Target, a DUF3343 domain-containing protein from a Clostridiaceae bacterium: MKTYLITFSQTSQAIRGEGLLLDRGLSVKVIPLPSQIGAGCGICFRIQASELEEAGHCLREAGIEDIGIYEKTPKGYKEIER

Starting antibody Fv, numbered sequentially along each chain: VH: QVQLQESGPGLVKPSETLSLTCTVSGGSISSGYYEWGWIRQPPGKGLEWIGSIDGKSFTDYNPSLKSRVTISVDTSKNQFSLKMNSMTAADTAVYYCARLLRITVIIILLGAGNPFDYWGQGTLVTVSS VL: QSALTQPPSVSGAPGQRVAISCTGSSANFGAGFSVHWYQQLPRTAPKLLIYGNDKRPSGVPDRFSGSQSGTSASLVITGLQPEDEADYFCQSYDNNIELVVFGTGTKVTVL

The predicted pose of the binder on its target:
């Protein structure tokens, strides 16, 4: 199953975002931001493809709108529009 | 206190499938704070991670084993399981199940990481004809 | 197949200090992933000894300490005791291939 990364501009958003997604019963795997991804806070989430839409909606409803979403590829990461 | 116990056959014939179960007691396998892993150790050798699963079936596998490994969770029995296809003599090892602390944002900020904090006793699986 | 590099063995007399190195890479230590250490007594399961580079779980004596800098980590045992004779493994994570990696293992011999 494909996994995706959700990135944050600020660490406080990652802290809040984690709580929100876990309260929705979503699986969140927290990792350091890969160096291939540019600026942003040093924390991101690995999310299963089946939960990505719900995760993105949950964060945006809470006012966390400046997130990045990336698909892991064999050559690195590709930012996607969601 | 949480305890983990492996169960399954100690002898498997070449080309057949290994099936092991880990029973968790003293804690819930569906806890959002933990993940559950399988690790093996050939006699006299080092440790090799096979894969891990959480209570919602989010799985990770060792890339070198991924094509023949399936890990699953049964929350009603408080158990998680390992299936490994196409066994060979090279797969003879002690198989451990272990608990893994889920990494949170706070845990990363504190530098604590993601250790295996409780291990089962291990079960020797021999692959022999 | 990726593994963290450890010396195969170290030895010391009772009361002495021994150090075990664990060499990683930019994909684990340089990527911000912590090092954990396990003690494996003969014919037993591994036991968590140090986590998060330098933290001891409850019940682990303070003569065991850990550190990490750059792509290298170290486990130090001071006041070496006969019961410390065991195999020691470091462990981290390789984010590029999503792999939990263990060290090659170090046998500590007392005396």
């Amino acid at each position: 199953m494909k996994t995706y990364l959700i990135t944050f501009s600020q660490t406080s958003q990652a802290i809040r975002g984690e709580g929100l997604l876990l309260d929705r019963g979503l699986s969140v795997k927290v990792i350091p931001l890969p160096s291939q991804i540019g600026a942003g806070c040093g924390i991101c989430f690995r999310i299963q493809a089946s939960e990505l839409e719900e995760a993105g909606h949950c964060l945006r409803e809470a006012g966390i709108e400046d997130i990045g979403i990336y698909e892991k590829t064999p050559k690195g990461y590709k930012e996607i529009e969601r | 206190q949480v305890q983990l116990q492996e169960s399954g056959p100690g002898l498997v014939k070449p080309s057949e499938t290994l099936s092991l179960t880990c029973t968790v007691s003293g804690g819930s396998i569906s806890s959002g704070y933990y993940e559950w892993g399988w690790i093996r150790q050939p006699p006299g050798k080092g440790l090799e991670w096979i894969g891990s699963i959480d209570g919602k079936s989010f799985t990770d596998y060792n890339p070198s084993l991924k094509s023949r490994v399936t890990i699953s969770v049964d929350t009603s029995k408080n158990q998680f399981s390992l299936k490994m296809n196409s066994m060979t003599a090279a797969d003879t090892a002690v198989y451990y199940c272990a608990r893994l602390l889920r990494i949170t944002v706070i845990i990363i900020l504190l530098g604590a990481g993601n250790p295996f904090d409780y291990w089962g006793q291990g079960t020797l699986v021999t692959v022999s004809s | 197949q990726s593994a963290l590099t450890q010396p195969p063995s170290v030895s010391g007399a009772p009361g002495q200090r021994v150090a075990i190195s664990c060499t990683g890479s930019s994909a684990n230590f340089g990527a911000g992933f912590s090092v954990h250490w396990y003690q494996q007594l003969p014919r037993t399961a591994p036991k968590l000894l140090i986590y998060g580079n330098d933290k001891r779980p409850s019940g682990v004596p303070d003569r065991f300490s850990g550190s990490q800098s750059g792509t290298s980590a170290s486990l130090v045992i001071t006041g070496l005791q006969p019961e410390d004779e065991a195999d020691y493994f470091c462990q981290s994570y390789d984010n590029n291939i999503e792999l939990v990696v263990f060290g090659t293992g170090t046998k500590v011999t007392v005396l």

The site comprised a helical surface of the target (T11, A14, I15, E18, L22), strands carrying K29 to P32 and I43 to Q48, and nearby residues including G25, S27 and E51. All structures were predicted, and effects on binding were computed from them rather than measured. The starting design was the first baseline.

Trial 1 evaluated E to A at heavy position 35, in CDR-H1. This binder was predicted to bind more weakly than the baseline. Heavy E35 had packed against target K29 and formed a salt bridge with it, whereas the variant could not be placed confidently. Alanine probably lacked the reach and polarity to engage the lysine. The replacement was dropped.

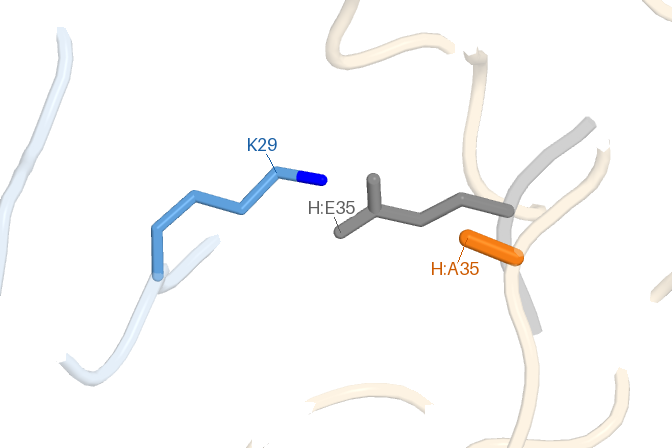
E to A at heavy position 35 beside target K29, with the old side chain gray, the new one orange and the target blue. Here and below, any dashes link polar atoms that lie close in one sampled model; the discussion ignores those that don't recur across predictions.

In trial 2, I to R at heavy position 107, in CDR-H3, was predicted to enhance affinity relative to the baseline. Neither residue touched the target consistently, so contacts did not explain the gain. Heavy R107 was carried forward.

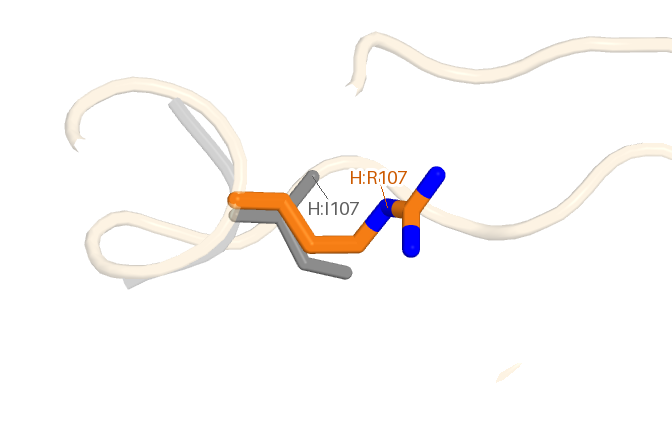
I to R at heavy position 107, with no target residue close enough to draw.

Trial 3 combined D to S at heavy position 54, A to G at light 31 and S to L at light 34. The variant was predicted to bind far worse. Heavy D54, in CDR-H2, had hydrogen-bonded to target S27, but serine only grazed target K29. In CDR-L1, light position 31 lost a marginal contact with target P32, and position 34 remained uninvolved. The binder shifted, gaining backbone hydrogen bonds to target Q48 and E18 but losing packing on A14, K29 and V30. No single cause was isolated, and the baseline stood.

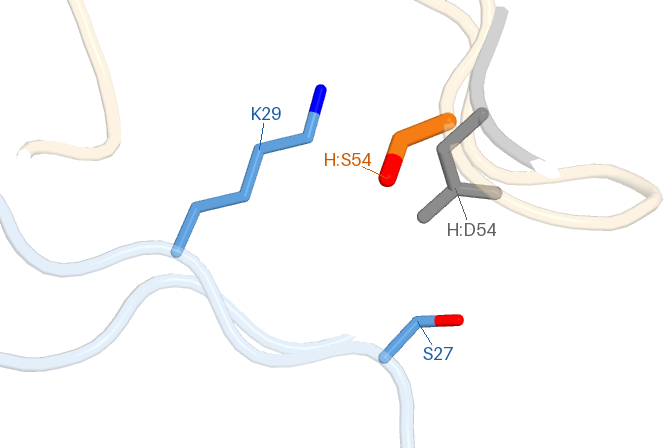
D to S at heavy position 54, with target S27 and K29.

Trial 4 examined E to Q at heavy position 35 and I to V at heavy 103, which left predicted binding about the same. Glutamine exchanged the salt bridge with target K29 for a hydrogen bond. Set beside the alanine result, this suggested that a long polar side chain could serve without a charge. The shorter valine, in CDR-H3, only brushed target V30, on which isoleucine had packed. Neither replacement was kept.

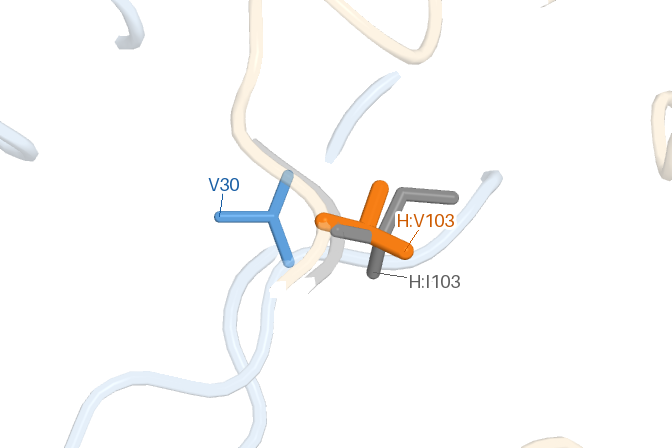
I to V at heavy position 103, with target V30.

In trial 5, F to L at heavy position 58 with V to S at heavy 105 seemed to hurt predicted binding severely. Heavy F58, in CDR-H2, had lain across target T3, S27, K29 and R46 to Q48. Heavy V105, in CDR-H3, had packed among target A14, I15, E18, V30, I43 and F45, a largely nonpolar pocket likely to suit serine poorly. No reliable pose emerged, either replacement could have been responsible, and both were discarded.

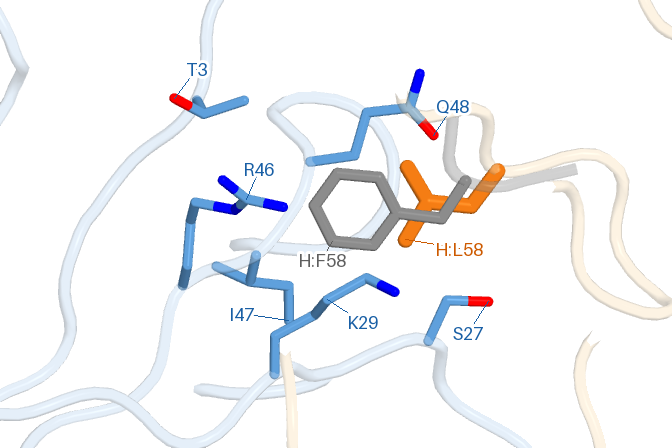
F to L at heavy position 58, with target T3, S27, K29 and R46 to Q48.

Trial 6 evaluated Y to R at heavy position 33, L to P at heavy 101 and A to G at heavy 112. This binder was predicted to bind more strongly than the baseline. None of these positions, the first in CDR-H1 and the others in CDR-H3, held a lasting target contact before or after. Proline restricts a backbone and glycine frees it, so altered loop shape was a possible but untested explanation. All three were carried forward.

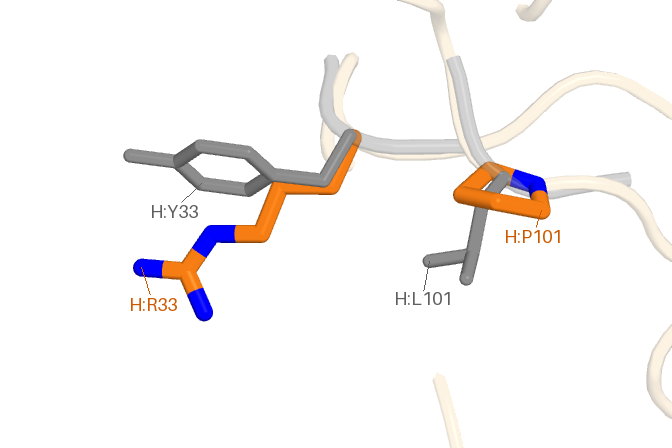
Y to R at heavy position 33 and L to P at heavy 101, with no target residue in drawing range.

In trial 7, F to M at heavy position 58 with S to L at light 34 was predicted to enhance affinity. Methionine retained packing on target S27, K29 and R46 to Q48, but not the contact with T3 or the backbone hydrogen bond to K29. Nearby, heavy K56 gained packing on target S27 and a salt bridge with E51, and heavy T59 a backbone hydrogen bond to target R46. Some contacts with target V28, I31 and P32 were lost. The flexible methionine may have let CDR-H2 settle differently, although light L34, which still had no steady contact, could have contributed indirectly. Both entered the baseline.

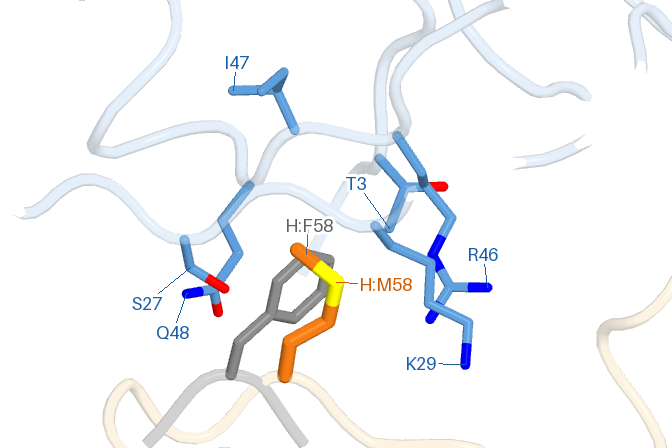
F to M at heavy position 58, with target T3, S27, K29 and R46 to Q48.

Trial 8 combined K to N at heavy position 56, T to S at heavy 104 and E to H at light 98. The variant was predicted to bind far worse and had no dependable pose. Heavy K56 had engaged target G25, S27, Q48 and E51, while light E98, in CDR-L3, had packed on target I31 and paired with R46. Heavy T104 had only skimmed target E18 and V30. Removing the charges behind both salt bridges plausibly explained the loss, and the baseline was retained.

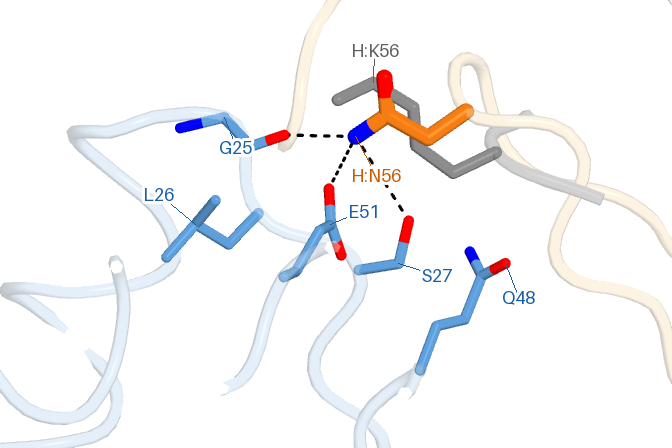
K to N at heavy position 56, with target G25, S27, Q48 and E51.

Trial 9 examined D to N at heavy position 54, R to N at heavy 102 and I to W at heavy 106, which greatly impaired predicted binding. Heavy N54 preserved the hydrogen bond to target S27, and heavy W106 still packed on target I15. Heavy N102, in CDR-H3, lost both the arginine's salt bridge with target E18 and its packing on L22. That shorter, neutral side chain was the likeliest cause, though it was not tested alone. The set was discarded.

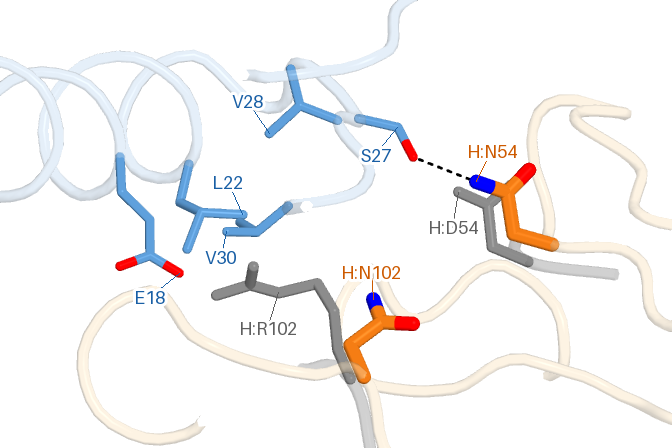
R to N at heavy position 102 and D to N at heavy 54, with target E18, L22 and S27.

In trial 10, M to L at heavy position 58, T to V at heavy 104 and I to V at heavy 106 seemed to hurt predicted binding badly. The variant could not be positioned with confidence. Methionine had spanned the target strands, heavy I106 had packed on target I15, and heavy T104 had been peripheral. Leucine at heavy 58 had also featured in trial 5, hinting that its branched shape fitted poorly, but it was accompanied by other replacements each time. The baseline stood.

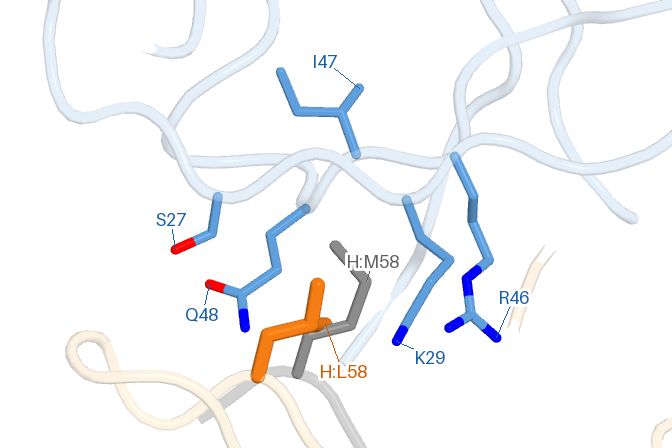
M to L at heavy position 58, with target S27, K29 and R46 to Q48.

Trial 11 evaluated M to Q at heavy position 58 and N to D at light 96. This binder was predicted to bind about as strongly as the baseline. Glutamine, unbranched along its stem like methionine, packed on target K29 and Q48 and hydrogen-bonded to S27 and R46. In CDR-L3, light D96 lost the asparagine's packing and hydrogen bond at target P32, probably because aspartate cannot donate to a backbone carbonyl. Light I97 also lost its packing. Gains and losses may have cancelled, and neither replacement was kept.

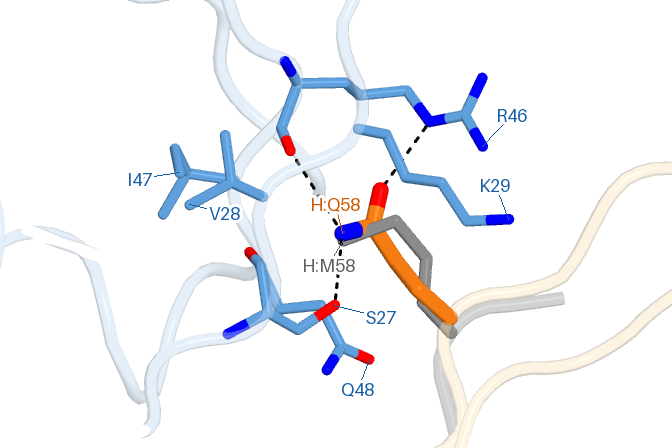
M to Q at heavy position 58, with target S27, K29, R46 and Q48.

In trial 12, I to A at heavy position 106, I to F at heavy 108 and E to H at light 98 were together predicted to preserve affinity. Alanine gave up target I15, while phenylalanine kept the nonpolar packing on target V30, P32 and I43 and added I31. Histidine stayed on target I31 without the salt bridge to R46. That bridge thus appeared dispensable here, which pointed more toward heavy position 56 in trial 8. The baseline was unchanged.

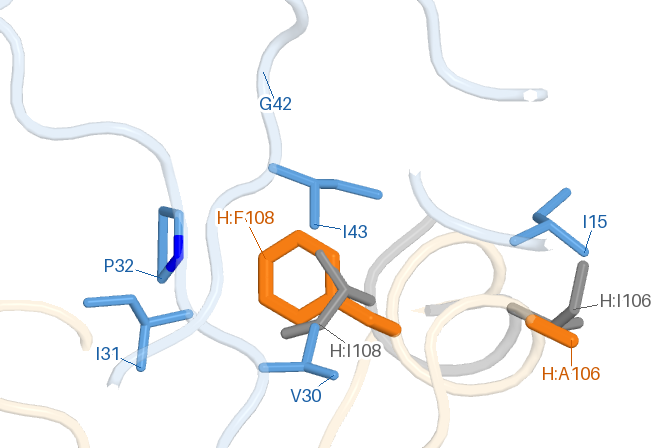
I to F at heavy position 108 and I to A at heavy 106, with target I15, V30 to P32 and I43.

The trial 13 variant, I to L at light position 97 in CDR-L3, was predicted to bind worse. Isoleucine had packed on target I31 and P32, but leucine made no steady contact, and packing on P32 passed from light N96 to light N95. Since the two side chains are isomers, branching position probably mattered. Isoleucine was retained.

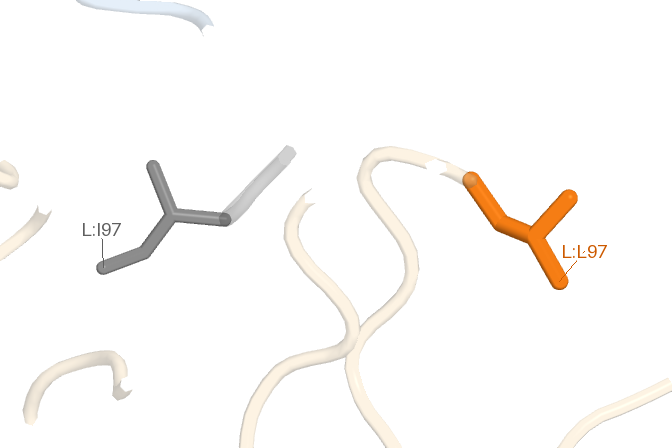
I to L at light position 97, with the old binder laid onto the new pose and no target residue near enough to draw.

Trial 14 examined N to L at light position 96 and E to D at light 98, which sharply impaired predicted binding. Leucine left target P32 and merely grazed K72 and P74. The shorter aspartate paired with target K72, giving up I31 and R46. The binder shifted, gaining some packing on target V30 to P32 but losing CDR-H2 contacts with G25 and S27. As each position had tolerated another replacement, the wider displacement may have been the greater cost. Both were dropped.

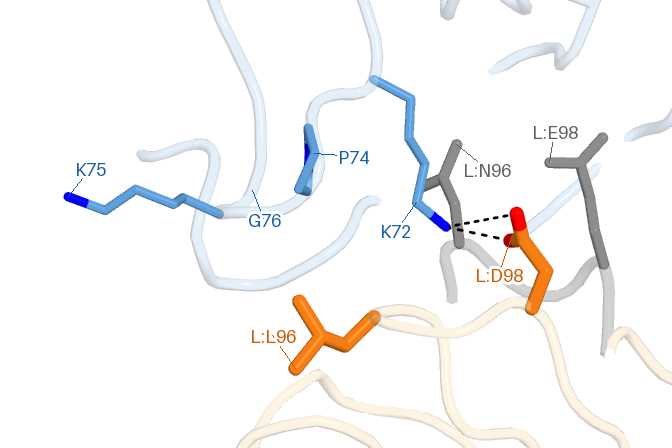
N to L at light position 96 and E to D at light 98, with the old binder laid onto the new pose, near target K72 and P74.

In trial 15, V to Y at heavy position 105 seemed to hurt predicted binding severely. Valine had occupied the pocket between the target's helix and strands and made a backbone hydrogen bond to target E18, whereas the tyrosine variant yielded no trustworthy pose. The ring was probably too large for that space, and valine stayed.

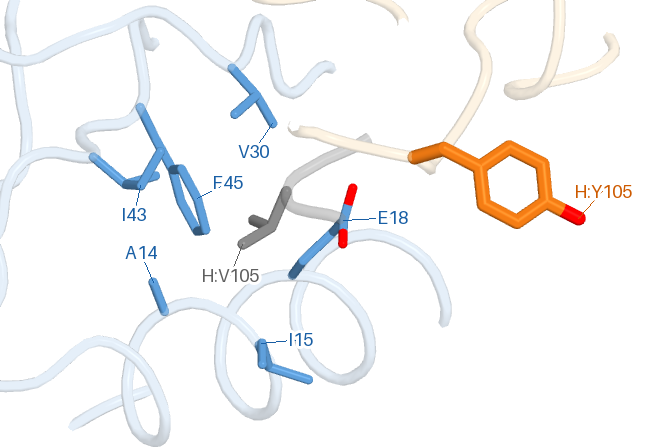
V to Y at heavy position 105, laid onto the earlier pose, with target A14, I15, E18, V30, I43 and F45.

The best design was that of trial 7, which had a confidently modelled interface and was predicted to bind far better than the start. It carried heavy R33, M58, P101, R107 and G112, and light L34.

Final sequences: VH: QVQLQESGPGLVKPSETLSLTCTVSGGSISSGRYEWGWIRQPPGKGLEWIGSIDGKSMTDYNPSLKSRVTISVDTSKNQFSLKMNSMTAADTAVYYCARLPRITVIRILLGGGNPFDYWGQGTLVTVSS VL: QSALTQPPSVSGAPGQRVAISCTGSSANFGAGFLVHWYQQLPRTAPKLLIYGNDKRPSGVPDRFSGSQSGTSASLVITGLQPEDEADYFCQSYDNNIELVVFGTGTKVTVL

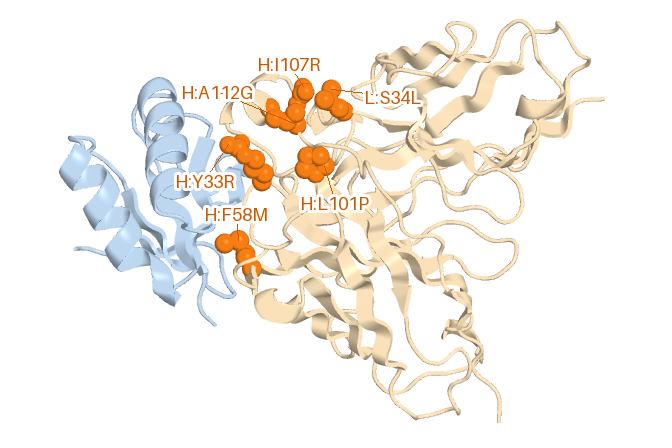
The final complex, with the target pale blue, the binder pale orange and side chains differing from the start as orange spheres.

Overall, the predictions favored a compact hydrophobe at heavy 105 for the pocket around target I15, V30 and F45, and a larger one at heavy 108 against target V30, P32 and I43. Along the strands, they favored glutamate or glutamine at heavy 35 for target K29, methionine or glutamine at heavy 58, and isoleucine at light 97 against target I31 and P32. Heavy D60, never varied, paired with target K29 and R46. Evidence from combined replacements supported long basic residues at heavy 56 and 102, facing target E51 and E18, and a hydrogen-bond partner for target S27 at heavy 54.

Alanine at heavy 35, tyrosine at heavy 105 and leucine at light 97 were each disfavored alone. Serine at heavy 105, leucine at heavy 58, and light L96 with D98 were disfavored in combinations. Loop positions without steady target contacts also merited attention, since they made up most of the retained replacements.